Biochemist: The target is a DUF302 domain-containing protein from Sulfobacillus: MSPIEKIEISRPAAELVNDFTHWLEGKGIIVYAVVHHTEDMKARGIDPQIDAWTVIFGNPTLGAAFLEDSSDVVVDIPLRLGLYQKEEGETVVVRRYMEELFADYQVPSLVVKSRKADGLIDQWIALMKGFNRFINLYL

The starting minibinder is: SSRERYVRMVARFEAESRQFARRYGESAEFLDLMIQALEDDADSSERERNSMVAMIKSIVRELRRRARRRPIRDFFTRLLEILQ

In silico complex, binder last:
Amino acid sequence: MSPIEKIEISRPAAELVNDFTHWLEGKGIIVYAVVHHTEDMKARGIDPQIDAWTVIFGNPTLGAAFLEDSSDVVVDIPLRLGLYQKEEGETVVVRRYMEELFADYQVPSLVVKSRKADGLIDQWIALMKGFNRFINLYL
Amino acid sequence: SSRERYVRMVARFEAESRQFARRYGESAEFLDLMIQALEDDADSSERERNSMVAMIKSIVRELRRRARRRPIRDFFTRLLEILQ
Repeated sequence: MSPIEKIEISRPAAELVNDFTHWLEGKGIIVYAVVHHTEDMKARGIDPQIDAWTVIFGNPTLGAAFLEDSSDVVVDIPLRLGLYQKEEGETVVVRRYMEELFADYQVPSLVVKSRKADGLIDQWIALMKGFNRFINLYL
Repeated sequence: SSRERYVRMVARFEAESRQFARRYGESAEFLDLMIQALEDDADSSERERNSMVAMIKSIVRELRRRARRRPIRDFFTRLLEILQ
């Protein structure tokens, strides 16, 4: 099972979701869904004491490239980013690496293609990590 | 051209950032990260360049909001003007 990476960002989760989705759309990446788990739970009378989100995204060109190498990959696409907030203004961003997840298919070209998808998420994460380090210098 | 204007904008962003880092002794690491992100998109589509600019603007606005010292806020204001 691929490891989970968690990144702490001192911004509200809803704000990060909006920034991430707008950035993706500007790059021509489709945001297929934004699942606001907490809102769905509250609508059913459940208060989880957490604000939790999943962003589901990709594009047909990348999806086609993965499916070319393995039809079974349909269970592991589109791509996902998780975000949750337990305290106001403090978000944990949660991701897996597609390279590790796709290694289980035992198709080398699929692993190579997955690095491009990971690179997209890596770029956004690097900016958010840098933001967090920079604000700590001014506290 | 659109690409040429973008490249000139990135050069201005870089020059301003390096001047700030030298004068105030602040960590250049994050400034370099933003510069690199902008430079990496120089050969991207106009839409992709605009998306990166919007992301960097969002980051810089939040940094400006949190800055407590006037010279730091003024620096971020100048960066936002350059990103216009």

Structural biologist: All the structures and outcomes here are computational predictions, judged at the binding interface, rather than measurements.

Biochemist: The first round changes the binder with E26G, S51A, R66H and A67L. What happens?

Structural biologist: It ranks higher and becomes the parent. In the loop after helix 3, A67 made no lasting contact, whereas L67 lies against the target's F134, I135, Y138 and L139. H66 keeps arginine's hydrogen bond to the target's S10 backbone. Binder G26 largely gives up target Y138, and A51 loses a hydrogen bond to target W23. Covering that hydrophobic patch with leucine plausibly helps, though the four changes share the credit.

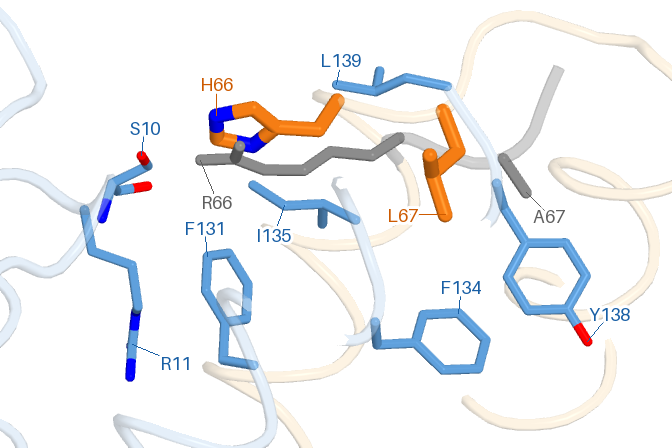
R66H and A67L beside target S10, F134, I135 and Y138, with old side chains gray, new ones orange and target residues blue. These views use one predicted model apiece and draw its polar contacts as dashes; a bond that most other predictions lack is treated as absent in the text.

Biochemist: What about L33H with L67A?

Structural biologist: That pair ranks lower. On helix 2, L33 rested against target L127, which the more polar histidine only grazes. Back as alanine, residue 67 leaves the hydrophobic patch, just brushing target L139. Both changes remove nonpolar contact, so either could be responsible.

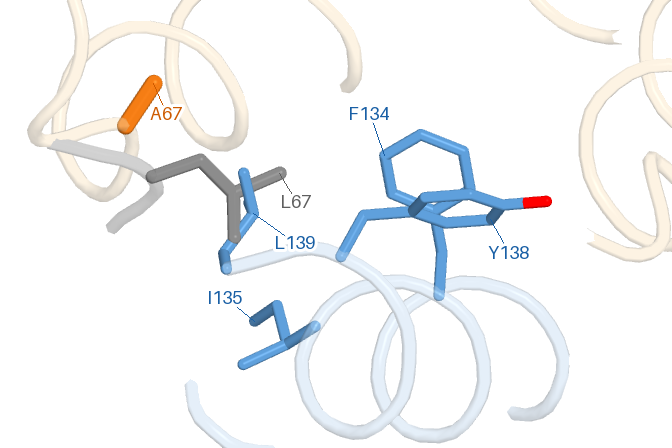
L67A with target F134, I135, Y138 and L139.

Biochemist: And S27I with R69V?

Structural biologist: The design ranks far lower, and no binding arrangement is predicted reliably. In the parent, S27 on helix 2 and R69 in the loop both skim target Y138. A branched isoleucine might crowd that spot, but such faint contacts don't explain the fall.

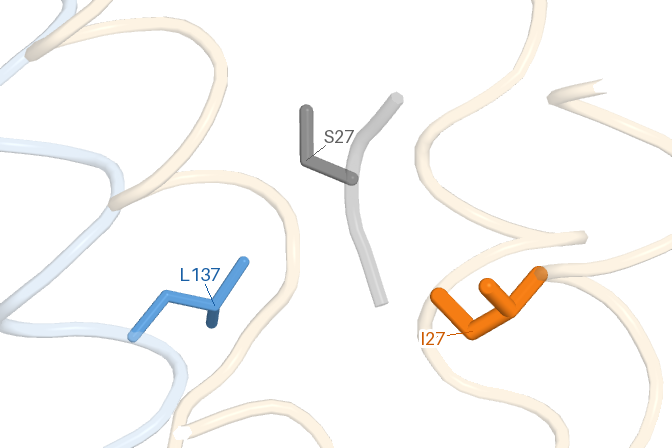
S27I near target L137, with the variant laid onto the parent's pose.

Biochemist: How do L63M and L67I fare?

Structural biologist: They rank lower. M63, on helix 3, keeps leucine's contacts with target F131 and F134 and adds I135. But of the patch that L67 covered, I67 holds only Y138. Isoleucine branches closer to the backbone, so I suspect that shape matters here as well as hydrophobicity.

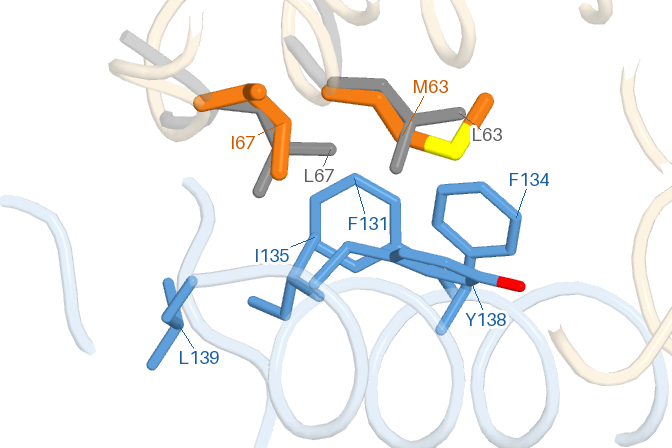
L63M and L67I among target F131, F134, I135, Y138 and L139.

Biochemist: Then come two tyrosines on helix 3, R47Y and S58Y.

Structural biologist: This variant ranks much lower, with its placement on the target uncertain. R47 lay against the target's G26, and S58 hydrogen-bonded to target R11 and D19. Tyrosine also has a hydroxyl, but at the end of a large ring, probably too far out to serve serine's partners.

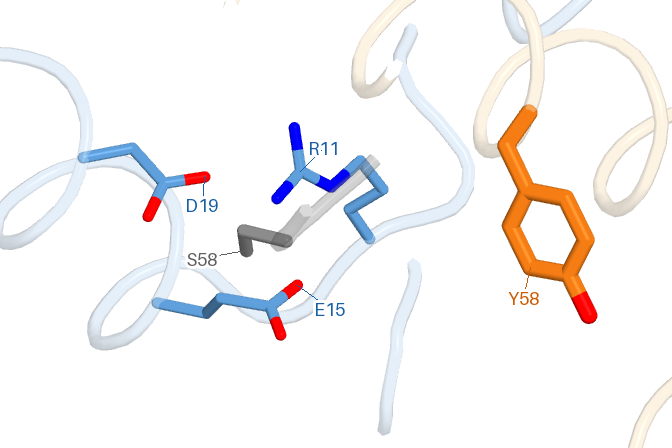
S58Y overlaid on the parent's pose, near target R11, E15 and D19.

Biochemist: What do A51E and H66S do on that same helix?

Structural biologist: They rank far below the parent and leave no trustworthy model of the complex. A51 sat lightly by the target's H22, W23 and G26, where a charged glutamate may not fit. H66 reached the target's S10 backbone and I135, and serine may be too short to do so.

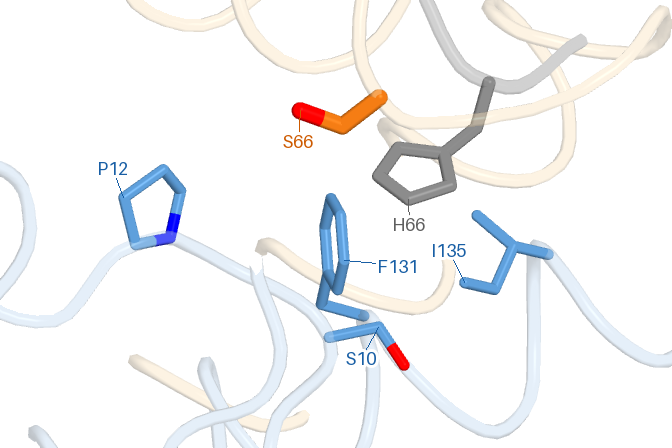
H66S placed in the parent's pose, with target S10, P12, F131 and I135.

Biochemist: Suppose the changes are nonpolar, M52L and I59A?

Structural biologist: The result ranks much lower, and the docking is unresolved. Both lie on helix 3, where M52 only brushed target W23 and Q123, while I59 pressed against target M128. Trimming isoleucine to alanine could leave a hollow in the interface, though M52L may contribute too.

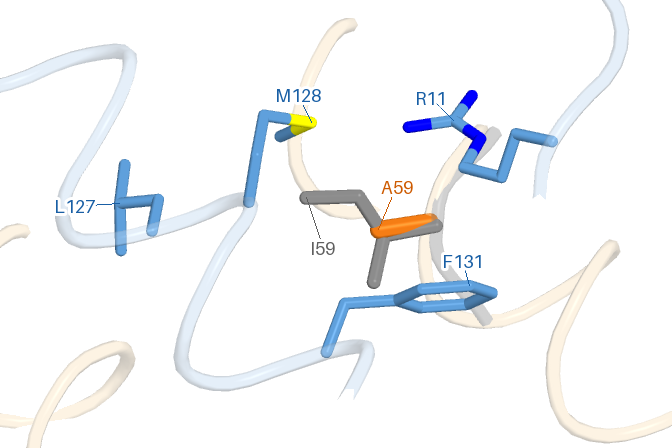
I59A with target R11, L127, M128 and F131.

Biochemist: This round combines F20N, F30W, L31E and A54I.

Structural biologist: It ranks far lower, without a dependable pose. In the parent, F20 on helix 1 meets target Y138, while on helix 2, F30 nestles among target L127, G130, F131 and F134, and L31 touches F134. A54 has no consistent partner. Putting polar groups in place of two hydrophobic contacts and enlarging a third could each do harm.

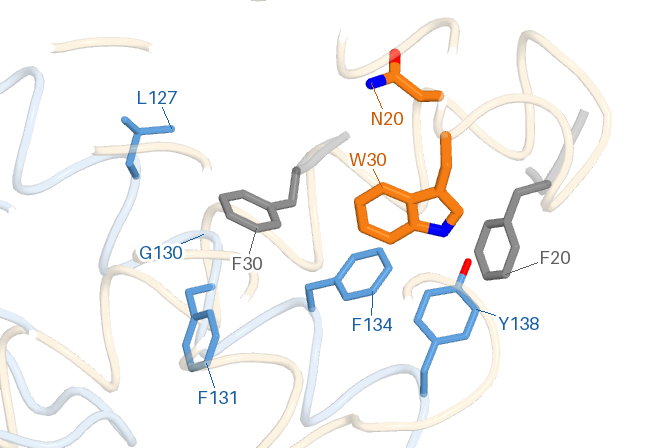
F30W and F20N superposed on the parent's pose, near target L127, G130, F131, F134 and Y138.

Biochemist: How about F20L, S27P, E62K and I72F?

Structural biologist: The set ranks a long way lower, and the prediction cannot place the binder with confidence. F20, S27 and helix 4's I72 all bordered target Y138, so its surroundings change on several sides, and proline may distort helix 2. E62K reverses a charge beside target R11 and E15. I can't separate these effects.

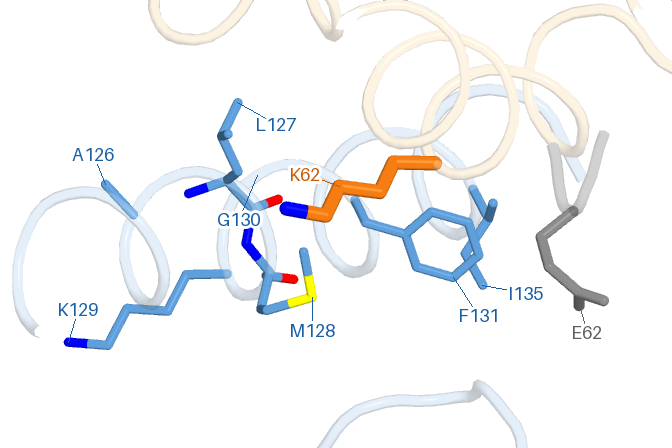
E62K laid onto the parent's pose, with target residues including L127, M128, F131 and I135.

Biochemist: What follows from F30K and L67D?

Structural biologist: A design that ranks far lower and has no credible docked structure. Both original side chains covered hydrophobic parts of the target, including F134. Burying lysine or aspartate there would strip water from a charged group, a likely cost at either position.

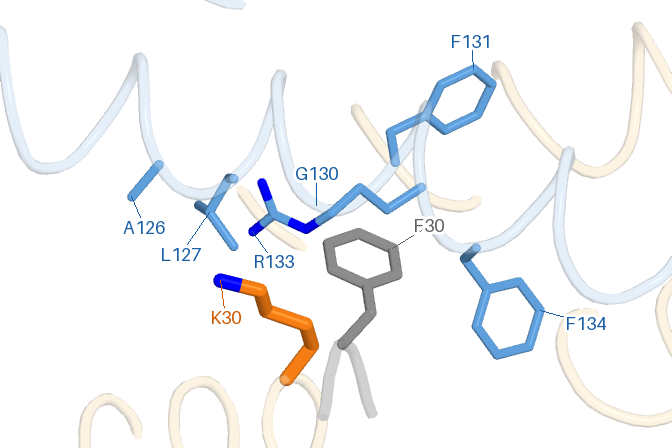
F30K set into the parent's pose, near target L127, G130, F131 and F134.

Biochemist: And M34I together with L63R?

Structural biologist: Much lower in rank, and the binder's position is again in doubt. M34, on helix 2, had only a glancing contact with target L127, but L63 sat against the rings of target F131 and F134. Methionine preserved those contacts earlier, so arginine's charge is a reasonable, though unproven, suspect.

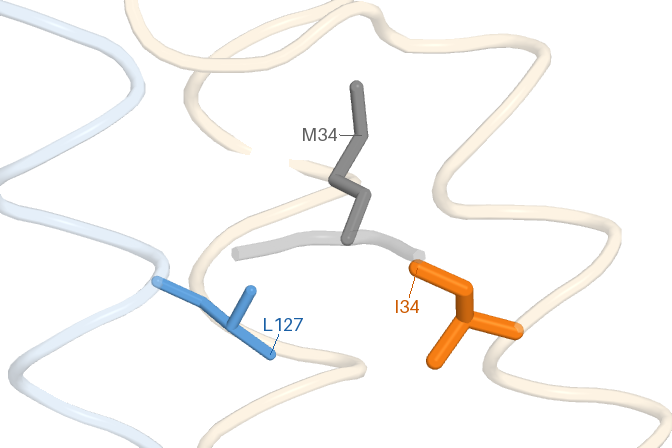
M34I beside target L127, overlaid on the parent's pose.

Biochemist: Next are S2A and G25P.

Structural biologist: This design ranks far higher and takes over as the parent. Residue 2 stays clear of the target in both forms. At the start of helix 2, G25 made a backbone hydrogen bond to target Y138. P25 hardly meets that tyrosine, but binder Y24 and G26 now form backbone hydrogen bonds to it, while F20 loses contact. Proline often suits a helix's first turn and may set the neighboring backbone in place, although S2A comes with it.

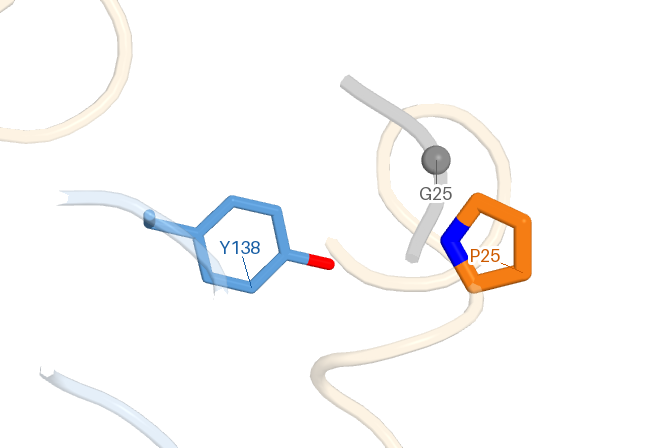
G25P next to target Y138.

Biochemist: What comes of L33V and I72V?

Structural biologist: They rank far below the new parent. L33 leaned on target A126 and L127, which valine scarcely reaches. I72 touched target Y138, and V72 no longer holds any contact. Each change removes just one carbon, suggesting that reach matters at one or both of these sites.

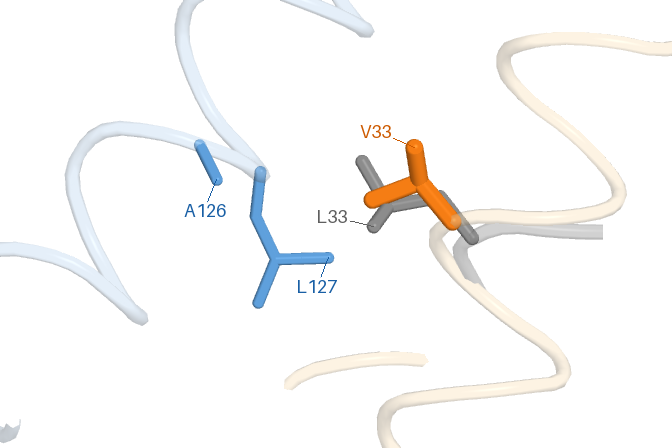
L33V with target A126 and L127.

Biochemist: How does F30Y with M55N do?

Structural biologist: It ranks much lower. Y30 retains phenylalanine's contacts and adds a hydrogen bond to the target's L127 backbone. On helix 3, M55 lay against target W23 and W124, but N55 keeps only W23, and binder L31 loses target F134. A short polar amide seems a poor match for tryptophans, though burying tyrosine's hydroxyl might also carry a cost.

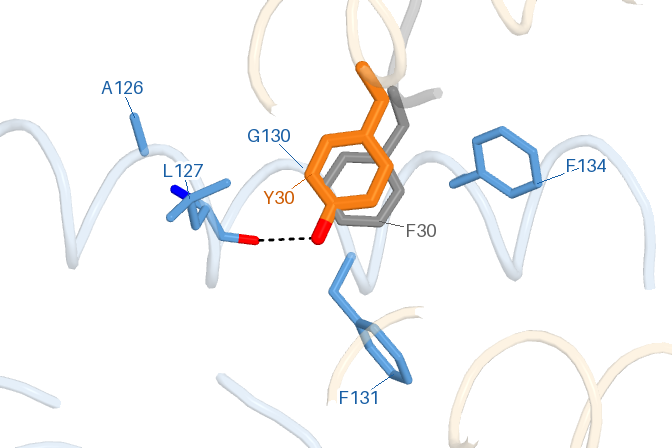
F30Y among target A126, L127, G130, F131 and F134.

Biochemist: What about R47N with E62K?

Structural biologist: The pair ranks lower. N47 loses arginine's hydrogen bond to the target's E25 backbone and only skims the target's G26. K62 escapes glutamate's like-charge encounter with target E15 and forms a salt bridge with target D19, but now sits near the positive target R11. Binder S58 also loses its bond to R11. The lysine appears to trade one repulsion for another.

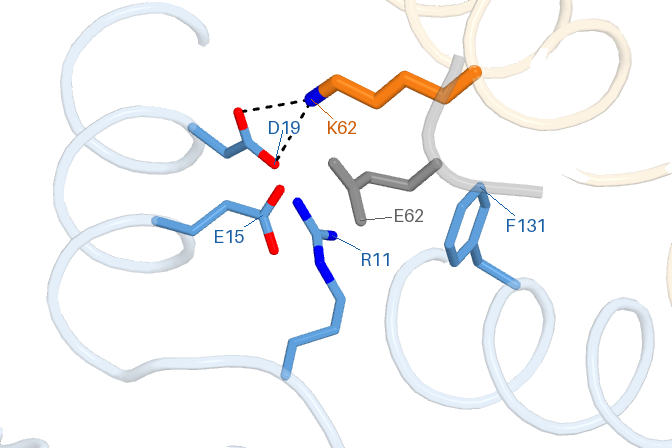
E62K with target R11, E15, D19 and F131.

Biochemist: And on helix 2, G26K with F30H?

Structural biologist: That ranks lower than the parent. K26 touches target L137, but glycine's backbone hydrogen bond to target Y138 is gone. H30 meets target G130 and R133, abandoning L127, F131 and F134, and binder L33 loses its contacts too. The smaller, more polar ring probably covers this surface less well.

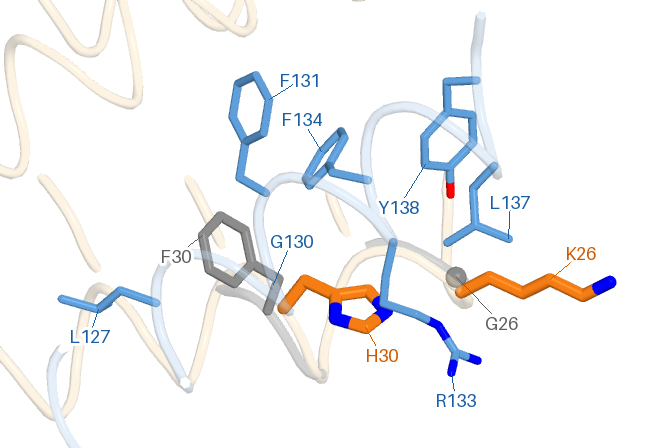
F30H and G26K near target L127, G130, F131, R133, F134, L137 and Y138.

Biochemist: What happens with R22K and E62S?

Structural biologist: The design ranks higher, and both changes are kept. Residue 22, on helix 1, has no regular target partner before or after. S62 still touches target R11 and F131 but puts no negative charge near target E15, which now forms a salt bridge with binder R65. A small neutral residue may suit this spot between opposite charges, though E62S is never seen alone.

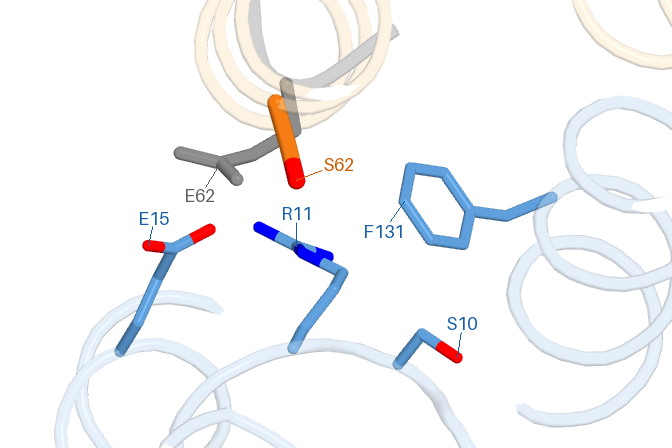
E62S with target S10, R11, E15 and F131.

Biochemist: Which design comes out best overall?

Structural biologist: That one, carrying S2A, R22K, G25P, E26G, S51A, E62S, R66H and A67L. It ranks far higher than the start, and its interface is predicted with confidence.

Its sequence is: SARERYVRMVARFEAESRQFAKRYPGSAEFLDLMIQALEDDADSSERERNAMVAMIKSIVRSLRRHLRRRPIRDFFTRLLEILQ

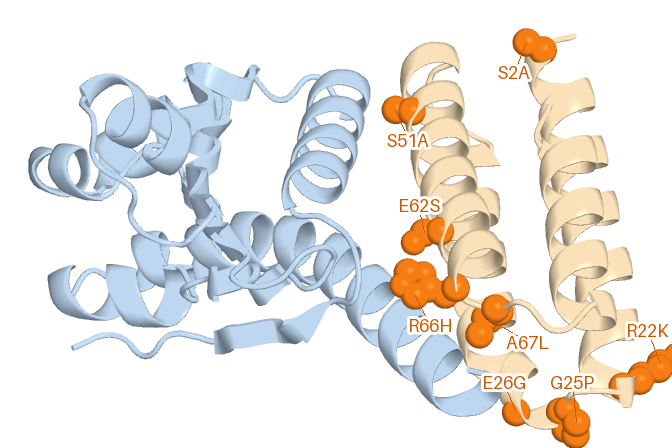
The whole final complex, with the target pale blue, the binder pale orange and side chains that differ from the start as orange spheres.

Biochemist: So what does this target want from a binder?

Structural biologist: The predictions favor broad hydrophobic coverage of the target's surface from L127 to L139. That means phenylalanine at binder position 30, leucines at 31, 33, 63 and 67, isoleucines at 59 and 72, and F76 against target F134. Binder M55 supplies a long nonpolar side chain for the target's W23 and W124.

Around that core, they favor proline at binder position 25, with the neighboring backbone hydrogen-bonded to target Y138, and small neutral serines at 58 and 62 near target R11. Binder H66 and R47 reach the target's backbone, while binder E29 and R65 pair with target R133 and E15, respectively.

Because changes always come in groups, individual preferences remain inferences. Still, the predictions argue against charged or polar groups in the hydrophobic core, shorter or differently branched replacements for its side chains, a bulky residue at binder position 58, and either charge at 62.